# A nanobody against a Frankia FHA domain, residue by residue

The starting design is a 122-residue nanobody that sits mostly on the surface loops of its target, an FHA domain-containing protein from Frankia.

Target sequence: MRTRSWAAEVAPDRAYFDRGDDGSAVFPANAASRLIPLTGARSLIGRRSRSLSISPRIDLSLDPEDTGVSRSHAVLDHPPGGPLTVTDLGSSNGTRLGDDLKLLVKGVAVELADGDRLYLGSWTRITFHAR

Starting nanobody: QVQLVESGGGVVQAGGSLRLSCAASGSISNYNILAWYRQAPGNVRRLVAAIYTAANLLNYEDSVRGRFTISRDNAENTVSLQMNSLKPEDTAIYYCNVAKNGPPGRDDDTSWGQGTQVTVSS

This is the structural model for those sequences.
Amino acid sequence: MRTRSWAAEVAPDRAYFDRGDDGSAVFPANAASRLIPLTGARSLIGRRSRSLSISPRIDLSLDPEDTGVSRSHAVLDHPPGGPLTVTDLGSSNGTRLGDDLKLLVKGVAVELADGDRLYLGSWTRITFHAR
Amino acid sequence: QVQLVESGGGVVQAGGSLRLSCAASGSISNYNILAWYRQAPGNVRRLVAAIYTAANLLNYEDSVRGRFTISRDNAENTVSLQMNSLKPEDTAIYYCNVAKNGPPGRDDDTSWGQGTQVTVSS
């Protein structure tokens, strides 16, 4: 079975931020996008925690930090020969898919396609690229 | 916050088995993560195994995959770690942990046990 190669493009999204009503969050106007290769069968999306030894592959605690993202927010699974899926792990603010910001059901795996976008936290967009 | 008490540690020869148990003083069904960590002498505390409860997903440190099994019993409020094919490098203090994602801007709600010593002799 042929295994696809995936990468995650992490960027702030102004439109998503503006739809939220968290008055305390600040949009990171100067943040650059990041392209993160997904090289393992499982990748955590979250924020780093030294006390819980959490080191996410997609780390939203880097400057700028998105405090609306949970430490163990969501997990990406990509078994050899299988699809890329995302599962919300019980995040505080949820994980949303696509332009209509559809809230994912916590604990239920959802298959991702090339070009799909996730929205989480206060301003974070993650775009998935298949190769 | 719940109180956690580990048990089941001890001294065992290489190749042996131990089962660790973690009893919680209250319900564990609302925590996002149930986990076992370990700390060897002179090292930092590291994750061994976790249950992500919303998805019922199990995650293991590579060195223990296939040898250790984490499980939970929500009715008895316990988290267990079955450890088979034990090696001297598994020698450590093992800690039970539960964690719940906090609201934005707030710390996670976590509790730790006191630890139980596992010593694997060659």

Residues are numbered sequentially along each chain, without an antibody numbering scheme. In the nanobody's CDR3 loop, Asn101 rests against target Ser70 and hydrogen bonds to the backbone of Ser72 and Gly90. The backbone of binder Gly102 bonds to target Ser92, and binder Asp108 forms a salt bridge with target Arg71. CDR2 covers the target's Leu89, Gly107 and Arg42, while framework Tyr37 meets target Leu52.

All structures and binding effects described here are computed estimates that only experiments could confirm.

## The CDR3 loop

The first mutant has tyrosine in place of Gly102, and its interface is predicted to bind worse. Position 102 loses its backbone hydrogen bond to target Ser92, and the ring only brushes the surface. Binder Asn101 picks up a bond to that serine, but apparently this does not compensate.

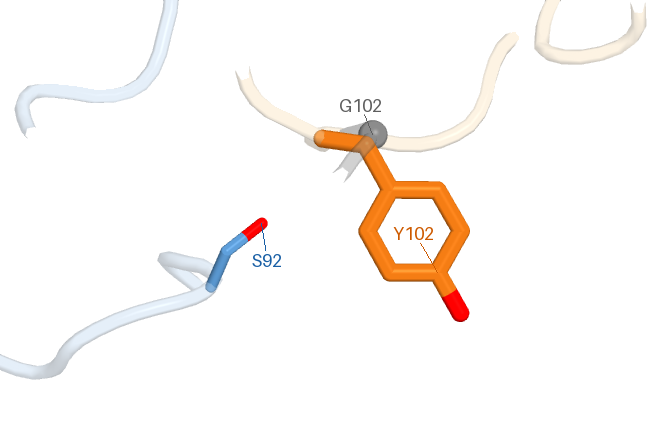
Tyrosine in place of Gly102 beside target Ser92, with the old residue gray, the new one orange and the target blue. Throughout, dashed lines are the polar contacts of just the one model drawn; the text follows the consensus of the predictions, so the two can differ.

With phenylalanine in place of Asn101, the binder is expected to hold the target far less firmly. The mutant has no reliable bound position. A phenyl ring cannot reproduce the amide's hydrogen bonds to target Ser72 and Gly90, and it may also be too large for the site.

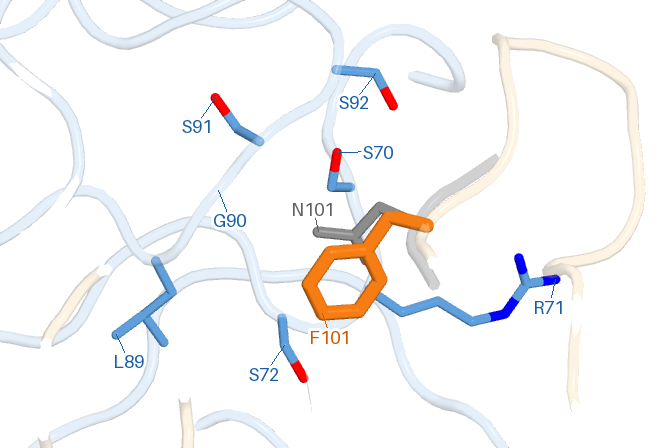
Phenylalanine in place of Asn101, overlaid on the earlier pose near target Ser70, Ser72 and Gly90.

Lysine in place of Ala55 gives a predicted interface far worse than that of the best design so far. The alanine sits against target Gly107, whereas the mutant cannot be placed with confidence. Plausibly a methyl group fits here and a long, charged chain does not.

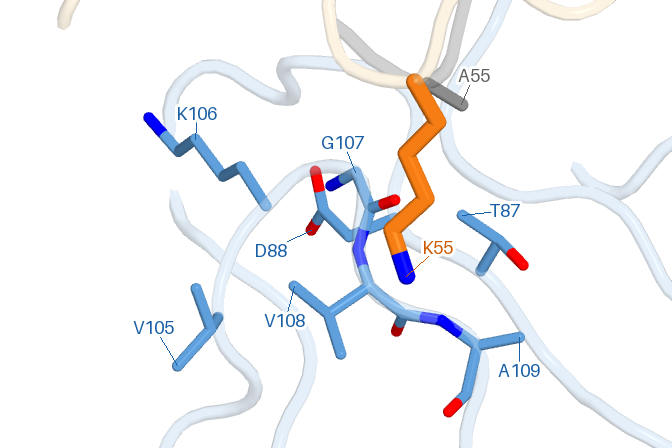
Lysine in place of Ala55, overlaid on the earlier pose near target Lys106 and Gly107.

For the mutant with valine in place of Tyr52, aspartate in place of Ala55, and leucines in place of Asn97 and Gly105, predicted binding is far worse. No dependable pose emerges. The first two mutations alter residues that touch target Leu89 and Gly107, which makes them suspects, but the four effects cannot be separated.

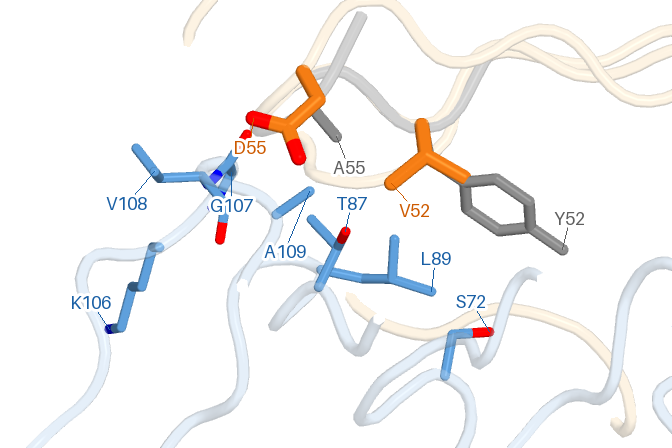
Aspartate in place of Ala55 and valine in place of Tyr52, overlaid on the earlier pose near target Leu89 and Gly107.

## Around target Ser72 and Gly90

With glycine in place of Asn101, the modelled binder holds the target less firmly. The side chain's hydrogen bonds vanish, as does the bond from binder Gly102 to target Ser92. Both glycines now bond through their backbones to target Arg71, which seems only a partial substitute.

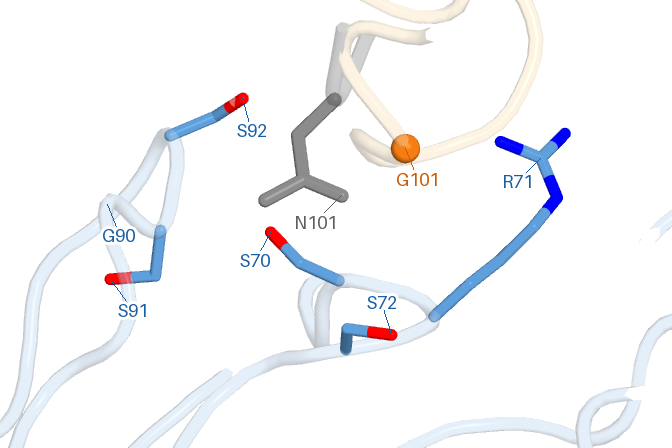
Glycine in place of Asn101 among target Ser70, Arg71, Ser72 and Gly90.

Arginine in place of Asn101 is predicted to leave the interface far worse than that of the best design so far. Where the mutant would sit is unclear. Arginine has plenty of hydrogen bond donors, so its length or charge is the likelier problem in a site bordered by target Arg71.

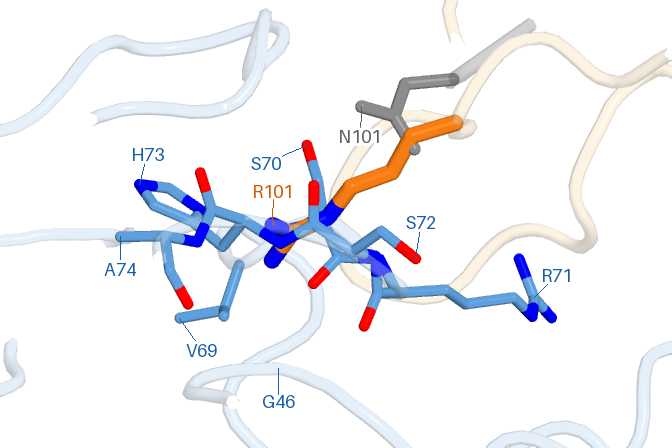
Arginine in place of Asn101, overlaid on the earlier pose near target Ser70, Arg71 and Ser72.

The next mutant has methionine in place of Ile33, isoleucine in place of Leu58, glutamine in place of Asn101 and serine in place of Thr110, and is predicted to bind about the same. Glutamine keeps an amide but only grazes the site, without asparagine's hydrogen bonds. Binder Ile58 preserves the backbone bond to target Arg42, and binder Tyr52 gains contact with target Ser72. Glutamine may be tolerable, or the other mutations may offset its cost. None is carried forward.

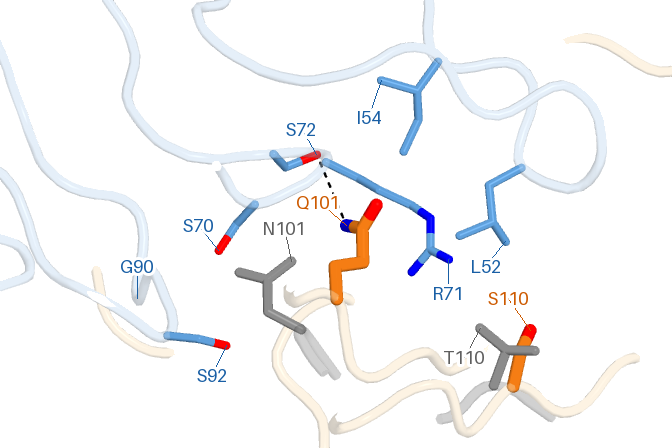
Glutamine in place of Asn101 and serine in place of Thr110, with target Leu52, Ser70 and Ser72.

With alanine in place of Asn32, serine in place of Pro103, and tyrosines in place of Ala55 and Asp108, the predicted grip is far weaker. The pose is uncertain. This set removes the side chains that bond to target Gly90 and pair with Arg71, and adds bulk beside target Gly107. Any of these could contribute.

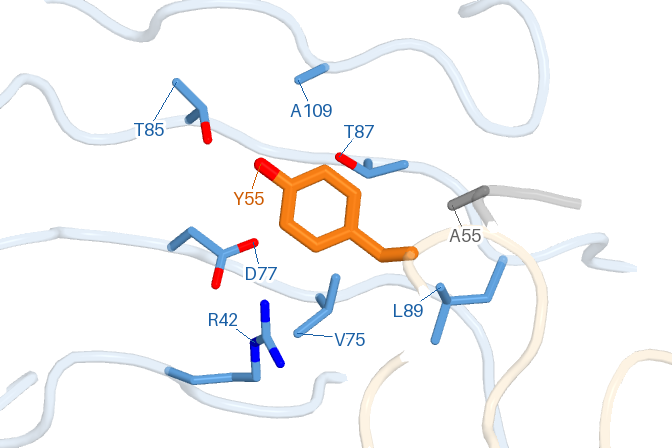
Tyrosine in place of Ala55, with target Val75, Thr87 and Leu89.

Isoleucine in place of Asn101 gives a computed interface far worse than that of the best design so far. The branched hydrocarbon barely reaches target Ser70 and Ser72 and cannot hydrogen bond to them. Binder Asn32 also loses its bond to target Gly90. A roughly similar size appears to be insufficient without the polar end.

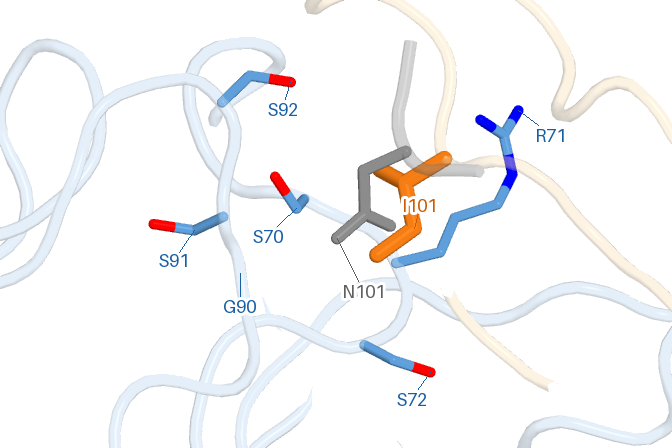
Isoleucine in place of Asn101 beside target Ser70, Ser72 and Gly90.

## CDR2 and the target's leucines

For the mutant with leucine in place of Ala54, the interface is predicted to bind better. Alanine touches target Leu89, while the longer leucine reaches target Lys106, perhaps using the hydrocarbon stem of the lysine as a packing surface. The gain comes even though binder Asn32 loses its bond to target Gly90. This mutant becomes the best design so far, and Leu54 is carried forward.

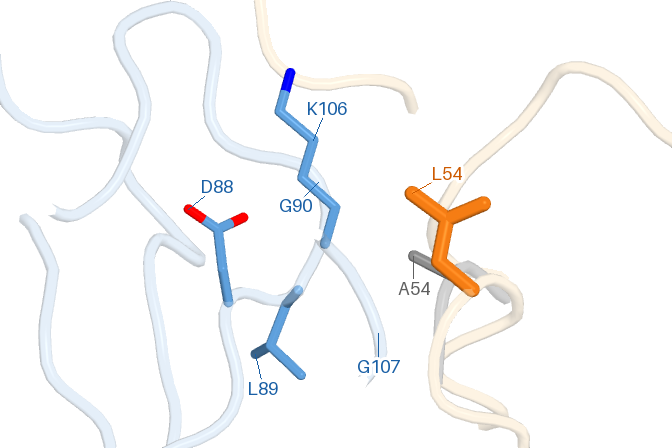
Leucine in place of Ala54 near target Leu89 and Lys106.

With phenylalanine in place of Tyr52, that design is expected to hold the target far less firmly. Only a hydroxyl is removed: the ring still lies against target Leu89, and binder Leu57 even gains contact with target Arg42. However, binder Asn101 loses its bond to target Gly90, and binder Asn32 loses one it has been making to the Leu89 backbone. The hydroxyl may help organize these neighboring polar contacts.

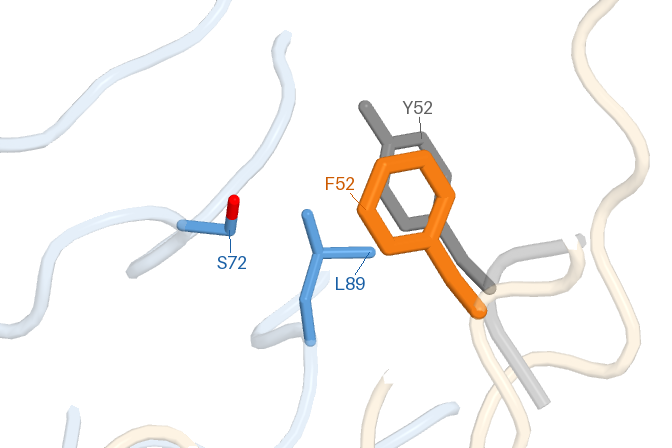
Phenylalanine in place of Tyr52 beside target Ser72 and Leu89.

Tyrosine in place of Leu58, phenylalanine in place of Ala99, serine in place of Pro104 and glutamate in place of Asp109 together give a better predicted interface than the best design so far. Binder Phe99 presses against target Leu52, which alanine hardly reaches, making hydrophobic packing an attractive explanation, although no mutant isolates it.

Binder Tyr58 keeps the backbone bond to target Arg42, Ser104 only skims target Thr67, and Glu109 makes no lasting contact. The binder gives up Asn32's bond to target Leu89 and a salt bridge from its Asp107 to target Arg71. All four mutations are carried forward alongside Leu54.

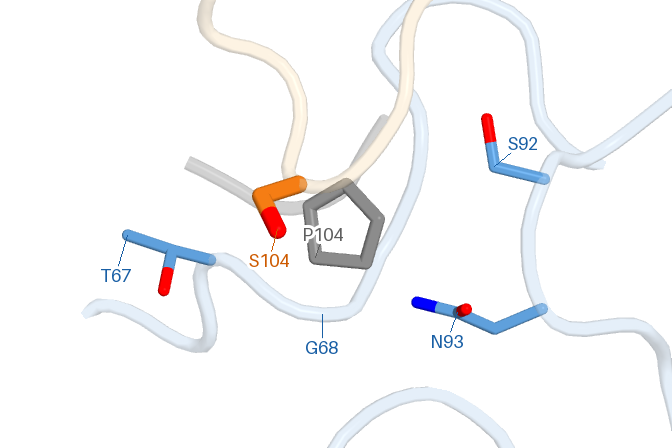
Serine in place of Pro104 near target Thr67, Gly68, Ser92 and Asn93.

## Along CDR3 and its surroundings

In this new background, tyrosine in place of Gly102 is again predicted to bind worse. This time the backbone bond to target Ser92 survives, so losing it cannot be the whole explanation. Glycine may allow a loop shape or a close approach that a side chain hinders.

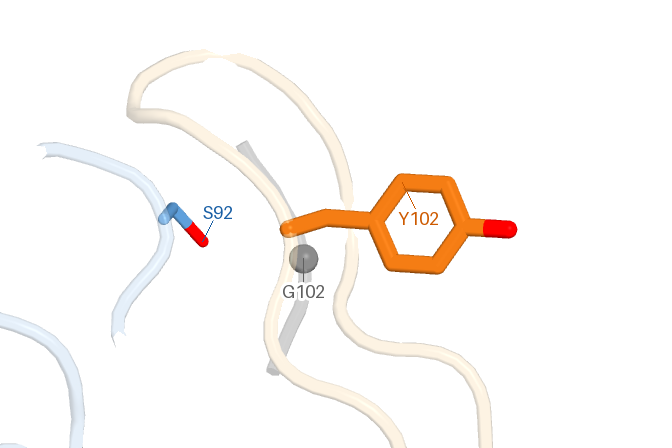
Tyrosine in place of Gly102 next to target Ser92.

With glutamate in place of Gly102, the modelled hold on the target is far weaker. The bond to target Ser92 disappears and the nanobody shifts. Its Asn101 loses contacts with target Ser70 and Gly90, and its Trp112 comes away from target Leu52. A change at this one position seems able to unsettle much of the interface.

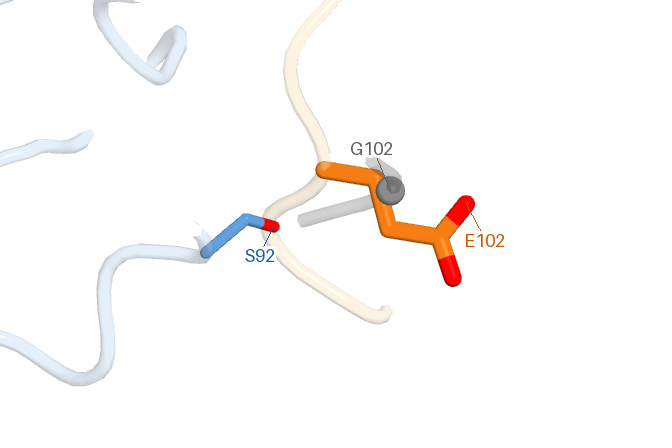
Glutamate in place of Gly102 next to target Ser92.

Leucine in place of Asn101 gives a predicted interface far worse than that of the best design so far. No trustworthy pose remains. Leucine resembles asparagine in shape but has no amide, which strengthens the case that this site prefers a polar group.

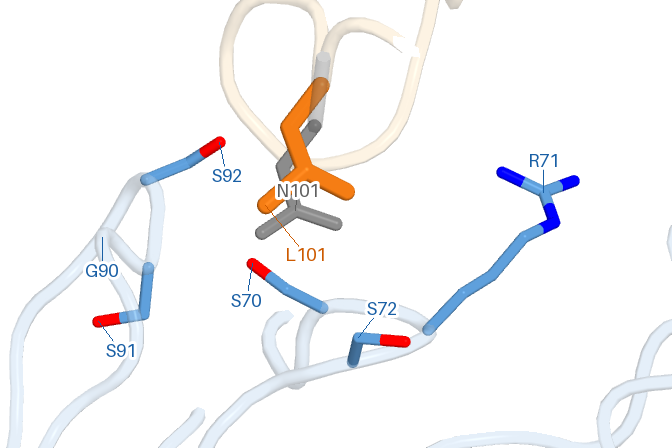
Leucine in place of Asn101, overlaid on the earlier pose near target Ser70, Ser72 and Gly90.

For the mutant with leucine in place of Asn32, glutamine in place of Asn101, and tyrosines in place of Leu54 and Asp108, computed binding is far worse. The nanobody moves, so that its Tyr54 meets target Ile54 and its Gln101 bonds to the backbone of target Ser55. The original bonds from position 101 and the salt bridge to target Arg71 are gone, though no single mutation can be blamed.

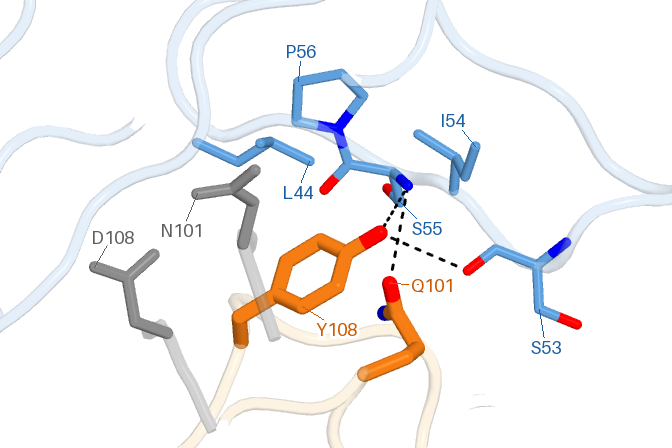
Glutamine in place of Asn101 and tyrosine in place of Asp108, with the old binder overlaid on the new pose near target Ile54 and Ser55.

With glycine in place of Arg106, the binder is predicted to hold the target more firmly. Neither residue makes a steady contact with the target, so the contacts offer no direct explanation. Binder Asn101 does gain packing against target Ser72, and a more flexible loop may let it settle closer. The mutation is kept.

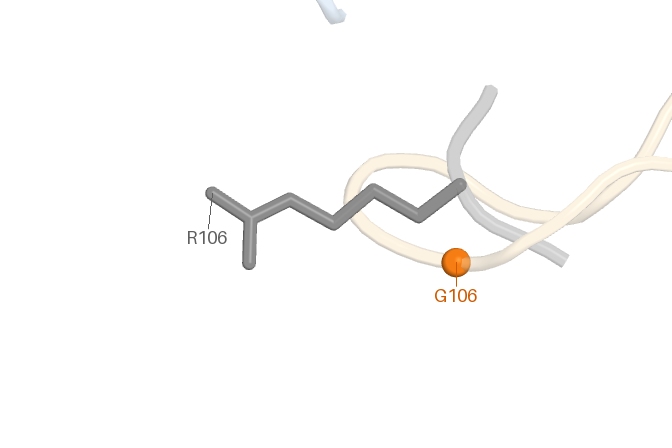
Glycine in place of Arg106, with no target residue close enough to be drawn.

## What the target wants from a binder

The best design overall carries Leu54, Tyr58, Phe99, Ser104, Gly106 and Glu109, and is predicted to bind far better than the starting nanobody.

Final sequence: QVQLVESGGGVVQAGGSLRLSCAASGSISNYNILAWYRQAPGNVRRLVAAIYTLANLYNYEDSVRGRFTISRDNAENTVSLQMNSLKPEDTAIYYCNVFKNGPSGGDDETSWGQGTQVTVSS

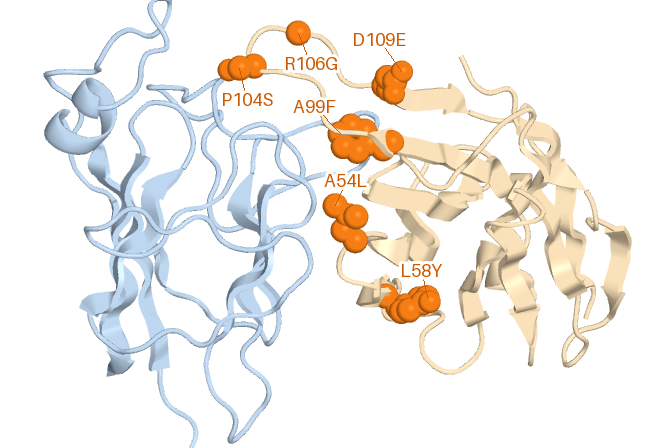
The whole final complex, with the target pale blue, the binder pale orange and the side chains that differ from the start as orange spheres.

The predictions favor a compact, polar center in CDR3. Asparagine at 101 bonds to the backbone of target Ser72 and Gly90, and glycine at 102 bonds to target Ser92. Binder Asp108 pairs with target Arg71, and in the final design Ser104 bonds to the backbone of target Thr67, although neither position is tested alone.

Around that center, the predictions favor hydrophobic packing: tyrosine at 52 against target Leu89, leucine at 54 near Lys106, and a small alanine at 55 against Gly107. Binder Tyr37, Phe99 and Trp112 gather around target Leu52. At target Arg42, binder Leu57 supplies packing, while position 58 keeps its backbone bond as leucine, isoleucine or tyrosine. Away from the contact surface, glycine is preferred over arginine at 106.

The changes to avoid, according to these predictions, are hydrophobic residues, arginine or glycine at 101, tyrosine or glutamate at 102, lysine at 55, and removal of the Tyr52 hydroxyl.